A binder to this site on the ribonuclease P protein component had to reconcile two kinds of chemistry: nonpolar side chains that favor burial, and neighboring charges and backbone groups that need polar partners when water is displaced. An 81-residue minibinder met this surface with its second and third helices and the loop between them.

Target sequence: MTGLETIPKRRDFVLVSTHGRRYAMPGLVLQMRDRGDDAGARLGITASKKIGNAVARNRAKRRLRAVADEYLACHGQPGHDYVLIARYNTNSLEWSALADSLNIALNKVQNTAASDQTATSAKNHRKTDGQKDHSA

Starting binder: DSEEEMMELIMLLIEALKSGDIEKAEYVLGELMNAYWDIEDEEVDKYILQIVKAFMKGDYDKAIKVLTKLYEYLKKKLEQQ

Here is the predicted structure of the unmutated complex.
């Protein structure tokens, strides 16, 4: 039995990305959004473009689903959407480190302590405009 | 540059930890983790995991030690570019 339903729509992924909390760890990024209801927790999985080819991305998604089934299914909060994003090293990181990353990230996004204060979101968008080449 | 931003945040984080301002340290750690998002470096990954684990245990002396190592690693990495 999984306590985690699948996030059904792209719009819901966007809401998690834009209105949720997030935390990056080695091997994964976890995002979480409170939907404001009491339905079951839901999970979405995406892969970073930097992982590699389709085989590598699919393997990364399988690894993230496996760790989520073990740790997030038991600890996910009702009424919340979770998104796991694969990173360049999701496939190479040792299982214990990947599990540590998920458990830490889950603790961080679910904790309502002082780290939940306000100002965090305002800064995150010092845009990466400089990443583009001024070509041609 | 993400590495340069991380180096600045590491200095602020060490300063907050040494002054005992744990609330500020938690805030700066969050900013450091945001800058870390773009980093693809296995050595940085190892340091990050150690740092966050140290924070969760309240072992701030260890956090400062590992932060210092990460700072020096990034400094050398940028000097070689």
């Amino acid at each position: 039995m999984t306590g985690l339903e699948t996030i059904p729509k792209r719009r819901d992924f966007v809401l998690v990305s834009t209105h949720g909390r997030r935390y990056a760890m080695p091997g994964l990024v976890l995002q979480m959004r409170d939907r404001g209801d009491d339905a079951g927790a839901r999970l979405g999985i995406t892969a970073s473009k930097k992982i590699g080819n389709a085989v590598a991305r699919n393997r990364a998604k399988r690894r993230l689903r496996a760790v989520a089934d073990e740790y997030l299914a038991c600890h996910g909060q009702p009424g919340h959407d979770y998104v796991l994003i694969a990173r360049y090293n999701t496939n190479s990181l040792e299982w214990s480190a990947l599990a540590d990353s998920l458990n830490i990230a889950l603790n961080k996004v679910q904790n309502t302590a002082a780290s939940d204060q306000t100002a965090t979101s305002a800064k995150n968008h010092r845009k990466t405009d400089g990443q583009k080449d001024h070509s041609a | 540059d993400s590495e340069e931003e991380m180096m600045e945040l590491i200095m602020l984080l060490i300063e907050a930890l040494k002054s005992g301002d744990i609330e500020k340290a938690e805030y700066v750690l969050g900013e450091l983790m945001n800058a870390y998002w773009d980093i693809e470096d296995e050595e940085v990954d190892k340091y990050i995991l150690q740092i966050v684990k140290a924070f969760m245990k309240g072992d701030y002396d260890k956090a400062i030690k590992v932060l210092t190592k990460l700072y020096e690693y990034l400094k050398k990495k940028l000097e070689q570019q």

All structures and binding outcomes here were computed, not measured. In each round a script made one or two swaps in the incumbent, the best binder so far, and only a predicted improvement was carried forward.

## Round 1: M33S and N34E

On binder helix 2, M33 lay against target Y23, while N34 had no steady partner. Together, the swaps were predicted to improve binding, and both were kept. S33 still touched Y23 and hydrogen-bonded to the target's A24 backbone, while E34 formed a salt bridge with target R22. Either new polar link could have helped.

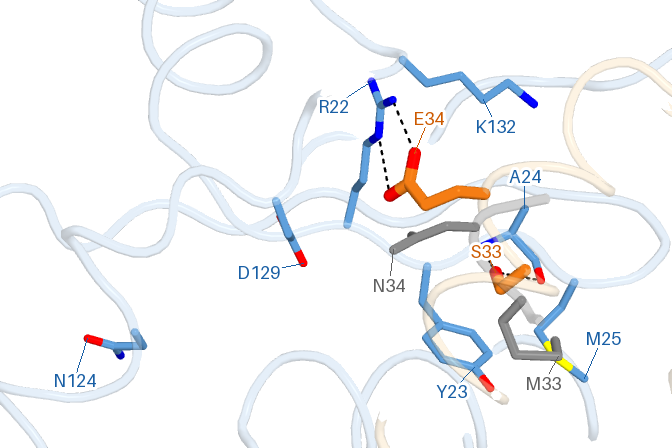
M33S and N34E near target R22, Y23 and A24, with old side chains gray, new ones orange and target residues blue. The close-ups each come from a single predicted structure, whose polar contacts are dashed; the discussion ignores those that don't recur across predictions.

## Round 2: E26I and Y36V

In helix 2, E26 paired with target K108, and Y36 covered target A24, M25, P26 and R87, hydrogen-bonding to the last. The swaps were predicted to impair binding severely. No reliable complex emerged. Losing the broad aromatic contact seemed the likelier cause, though neither swap was tested alone.

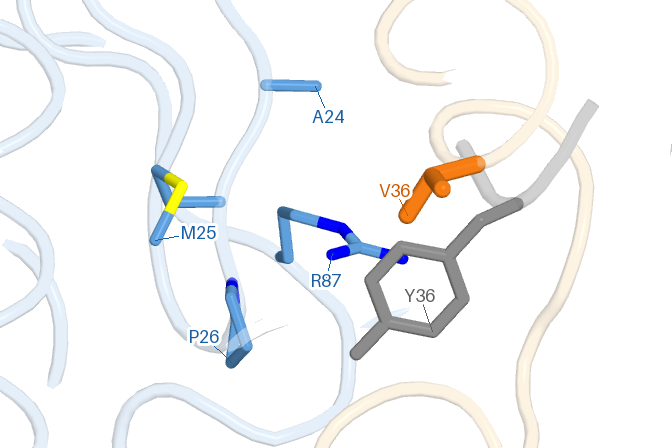
Y36V beside target A24, M25, P26 and R87.

## Round 3: V52R

V52, on helix 3, rested against target M25 and I104. Arginine was predicted to impair binding greatly. Yet R52 kept both contacts and hydrogen-bonded to target Y23. Its length, or its positive charge near target K108, may have outweighed that bond.

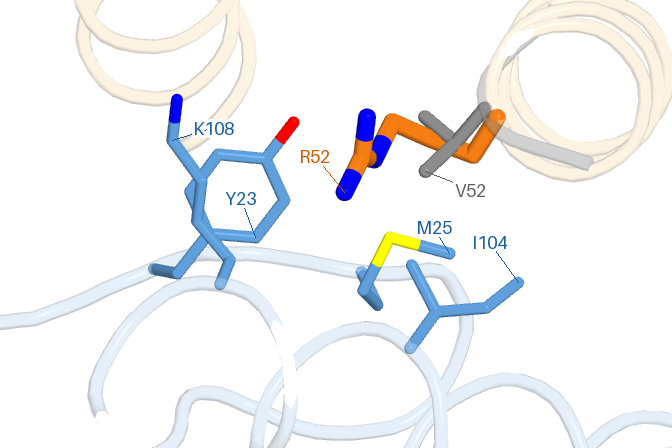
V52R among target Y23, M25, I104 and K108, with the old binder laid onto the new pose.

## Round 4: E26N

Binder E26 formed a salt bridge with target K108. Predicted binding hardly changed with asparagine. The shorter, neutral side chain only grazed K108, suggesting that the bridge contributed little.

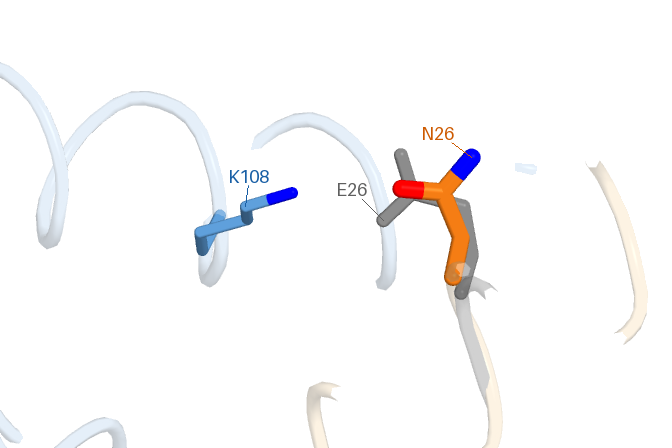
E26N beside target K108.

## Round 5: S33G and I48N

Binder S33 touched target Y23 and bonded to the A24 backbone, while I48, on helix 3, brushed target P26. This pair was predicted to impair binding sharply. Both new residues only skimmed A24, and the binder shifted, losing nonpolar contacts at Y36, W37 and V52. The missing hydroxyl, glycine's flexibility or new polarity at 48 could each have been responsible.

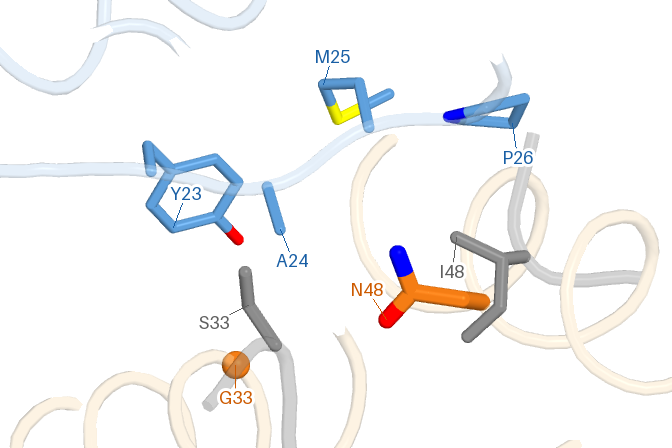
S33G and I48N near target Y23, A24, M25 and P26.

## Round 6: D41S

D41, in the binder's loop, made a backbone hydrogen bond to target Y88. Serine left predicted binding about the same. The bond persisted, presumably because it needed no particular side chain.

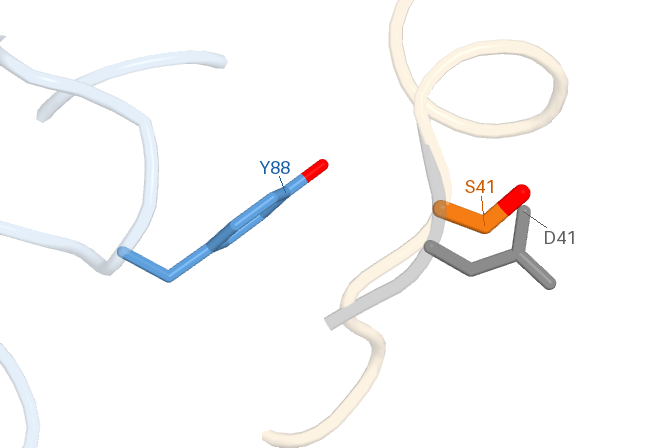
D41S next to target Y88.

## Round 7: E40K

Loop residue E40 paired with target K50 and leaned on target Y88. Reversing its charge was predicted to make little difference. K40 lost the salt bridge but still met Y88, so the charge pair appeared dispensable.

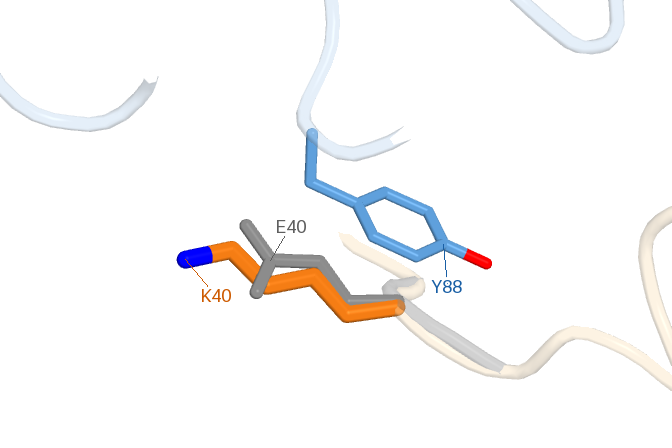
E40K beside target Y88, with the old binder superimposed on the new pose.

## Round 8: Y36M and E42W

Binder Y36 spanned target A24 to P26 and R87, while E42, on helix 3, made a backbone hydrogen bond to target Y88. The combination was predicted to impair binding. M36 gave up the packing and side-chain bond to R87, and binder W37 and I39 lost their backbone bonds to it. W42 added contacts with target N89, S92 and L93, apparently too little to offset the looser hold on R87.

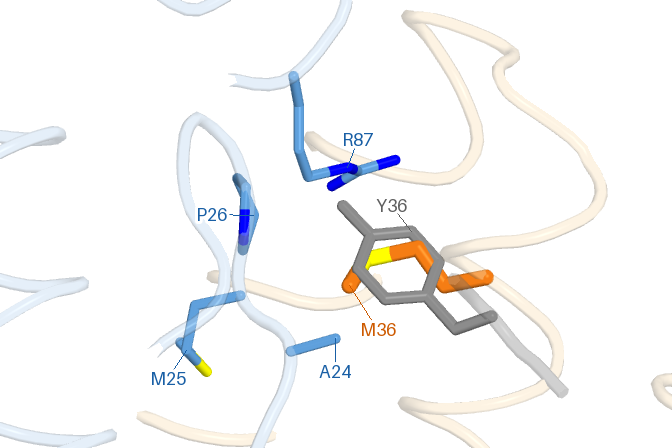
Y36M against target A24, M25, P26 and R87.

## Round 9: L29F

L29, on helix 2, made only glancing contact with target Y23 and K108. Phenylalanine was predicted to improve binding and joined the incumbent. Its ring scarcely reached Y23, so direct contacts did not explain the gain. The binder did shift, bringing its M56 against target I104, and may have settled into a better fit.

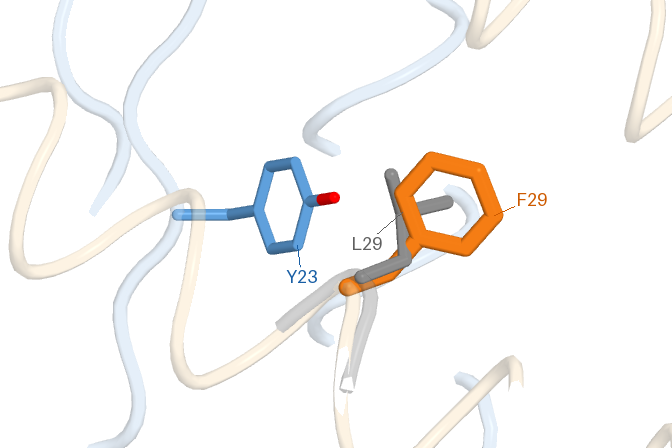
L29F near target Y23, with the old binder overlaid on the new pose.

## Round 10: E40D

In the new incumbent, E40 touched only target Y88. Shortening it had no clear effect on predicted binding. D40 kept that contact and restored the bridge to target K50, again implying that this charge pair was worth little.

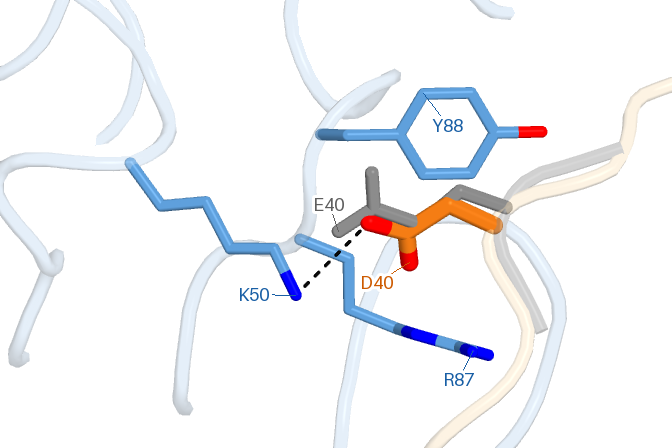
E40D with target K50, R87 and Y88.

## Round 11: V52H

Binder V52 now contacted only target I104. The swap was predicted to improve binding and was carried forward. H52 nestled against target Y23, M25 and I104 and hydrogen-bonded to Y23. Binder F29 also gained a backbone bond to Y23, and I48 reached M25. Arginine had found the same partners in an earlier incumbent, so histidine's advantage probably lay in being compact and largely uncharged.

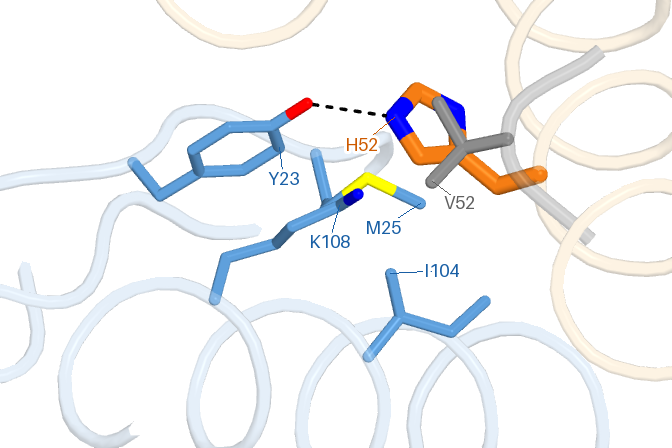
V52H among target Y23, M25, I104 and K108.

## Round 12: E3D and L49N

E3, on helix 1, had no lasting target contact, whereas L49, on helix 3, sat against target A97. These swaps were predicted to impair binding heavily. The binder could no longer be placed with confidence. Putting an amide at a nonpolar contact was the more plausible cause, although E3D could not be excluded.

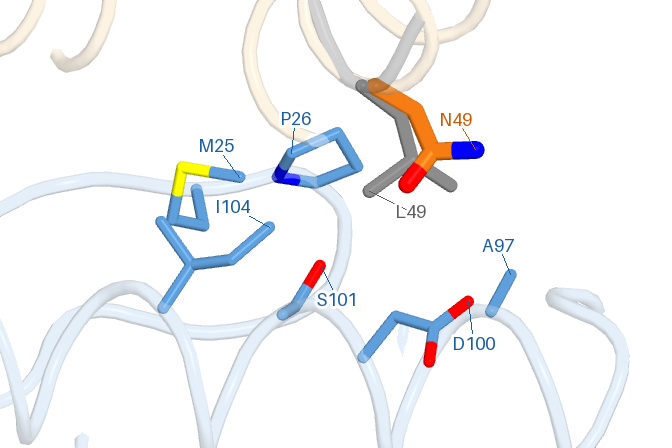
L49N near target P26, A97 and D100, with the variant laid onto the earlier design's pose.

## Round 13: E34Q

Binder E34 had a salt bridge to target R22 and a backbone hydrogen bond with target K127. Predicted binding held steady with glutamine. Q34 lost both links and merely brushed target Q117, hinting that S33 had mattered more in round 1.

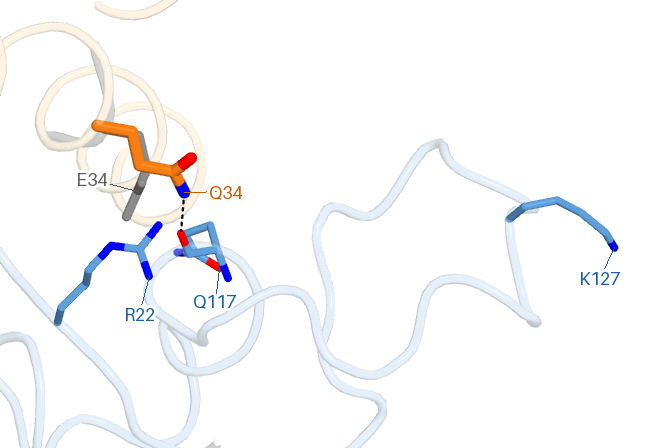
E34Q with target R22, Q117 and K127.

## Round 14: E5N and D45I

E5, on helix 1, lacked a steady partner. D45, on helix 3, touched target P26 and Y88 and hydrogen-bonded to Y88 and N89. The pair was predicted to impair binding drastically. No dependable arrangement was found, plausibly because isoleucine's side chain could not make those bonds, though its effect was not isolated.

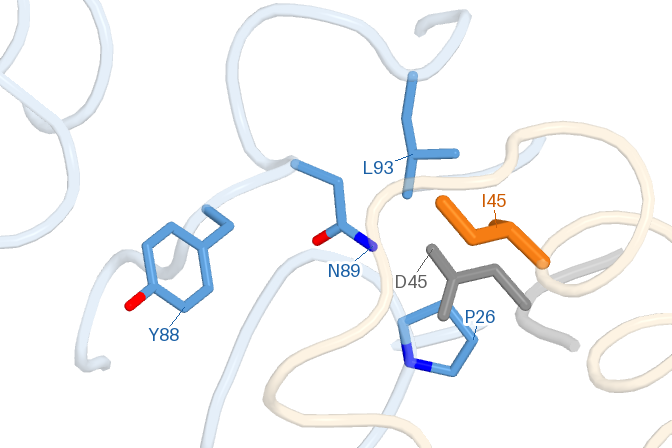
D45I near target P26, Y88, N89 and L93.

## Round 15: E5Q and H52Q

Binder E5 had no stable contact, while H52 lay against target Y23, M25 and I104, bonding to Y23. Binding was predicted to stay much the same. Q5 remained unengaged, and Q52 kept the Y23 bond, touched M25 and I104, and bonded to target K108. A neutral hydrogen-bonding group thus seemed sufficient without a ring.

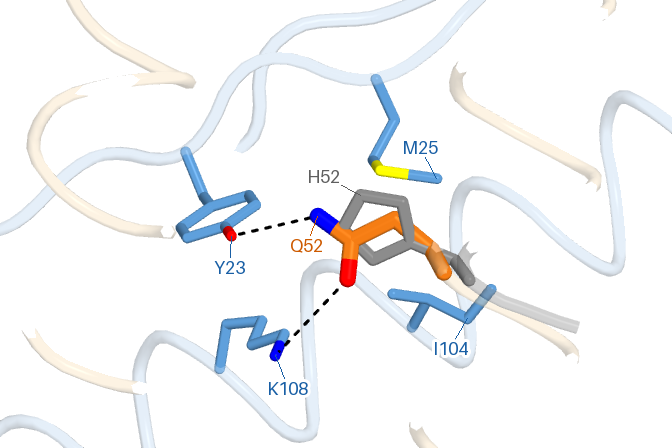
H52Q among target Y23, M25, I104 and K108.

## Round 16: E26Q and E31D

On helix 2, E26 and E31 formed salt bridges with target K108 and K123, respectively. The swaps left predicted binding essentially unchanged. Q26 hydrogen-bonded to K108, and D31 had no regular partner. Competition from water may have limited the value of both bridges.

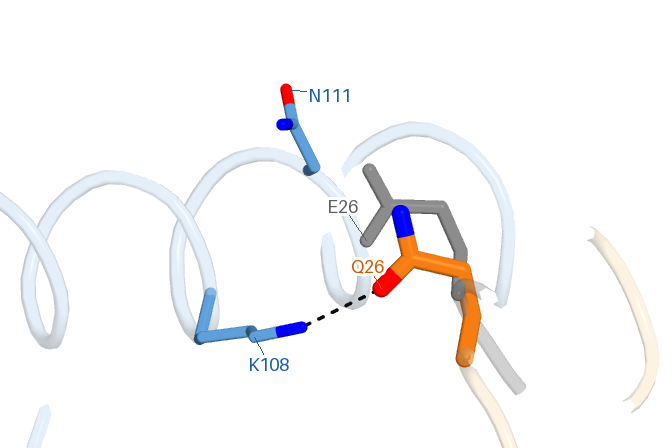
E26Q beside target K108 and N111.

## Round 17: K53Y

K53, on helix 3, lay against target D100 in a salt bridge. Tyrosine was predicted neither to improve nor to impair binding appreciably. Y53 touched and hydrogen-bonded to D100, apparently an adequate substitute.

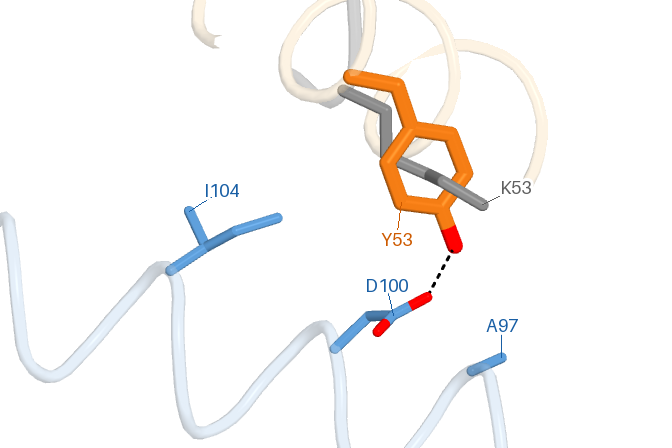
K53Y near target A97, D100 and I104.

## What the predictions favored

The best design was the incumbent from round 11, carrying L29F, M33S, N34E and V52H. It was predicted to bind far better than the start, with a confidently modeled interface.

Final binder: DSEEEMMELIMLLIEALKSGDIEKAEYVFGELSEAYWDIEDEEVDKYILQIHKAFMKGDYDKAIKVLTKLYEYLKKKLEQQ

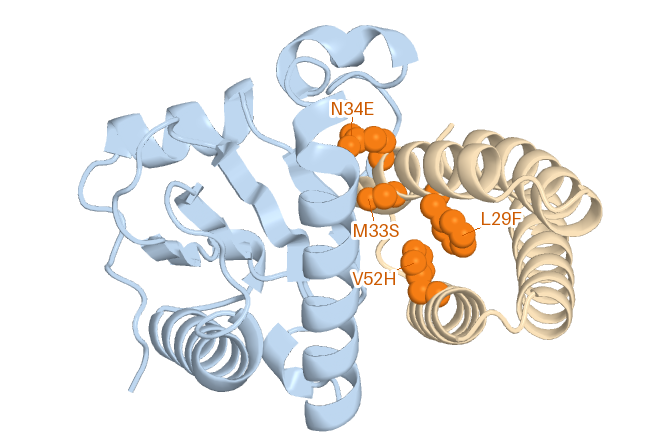
The final complex, with the target pale blue, the binder pale orange and side chains that differ from the start as orange spheres.

The predictions favored a binder that combined packing with hydrogen bonds around target Y23 to P26 and R87 to N89. On helix 2, that meant phenylalanine at 29, serine at 33 to meet the A24 backbone, and tyrosine at 36 to hold R87. On helix 3, it meant aspartate at 45, nonpolar side chains at 48 and 49, and histidine or glutamine at 52. Support for 33, 36, 45, 48 and 49 came only from paired swaps and was less certain.

Salt bridges from binder positions 26, 31, 34, 40 and 53 could each be given up at little predicted cost. The swaps to avoid were arginine at 52 and, subject to the same doubt about pairs, those that removed the hydroxyl at 33, the ring at 36 or the carboxylate at 45, or made 48 or 49 polar.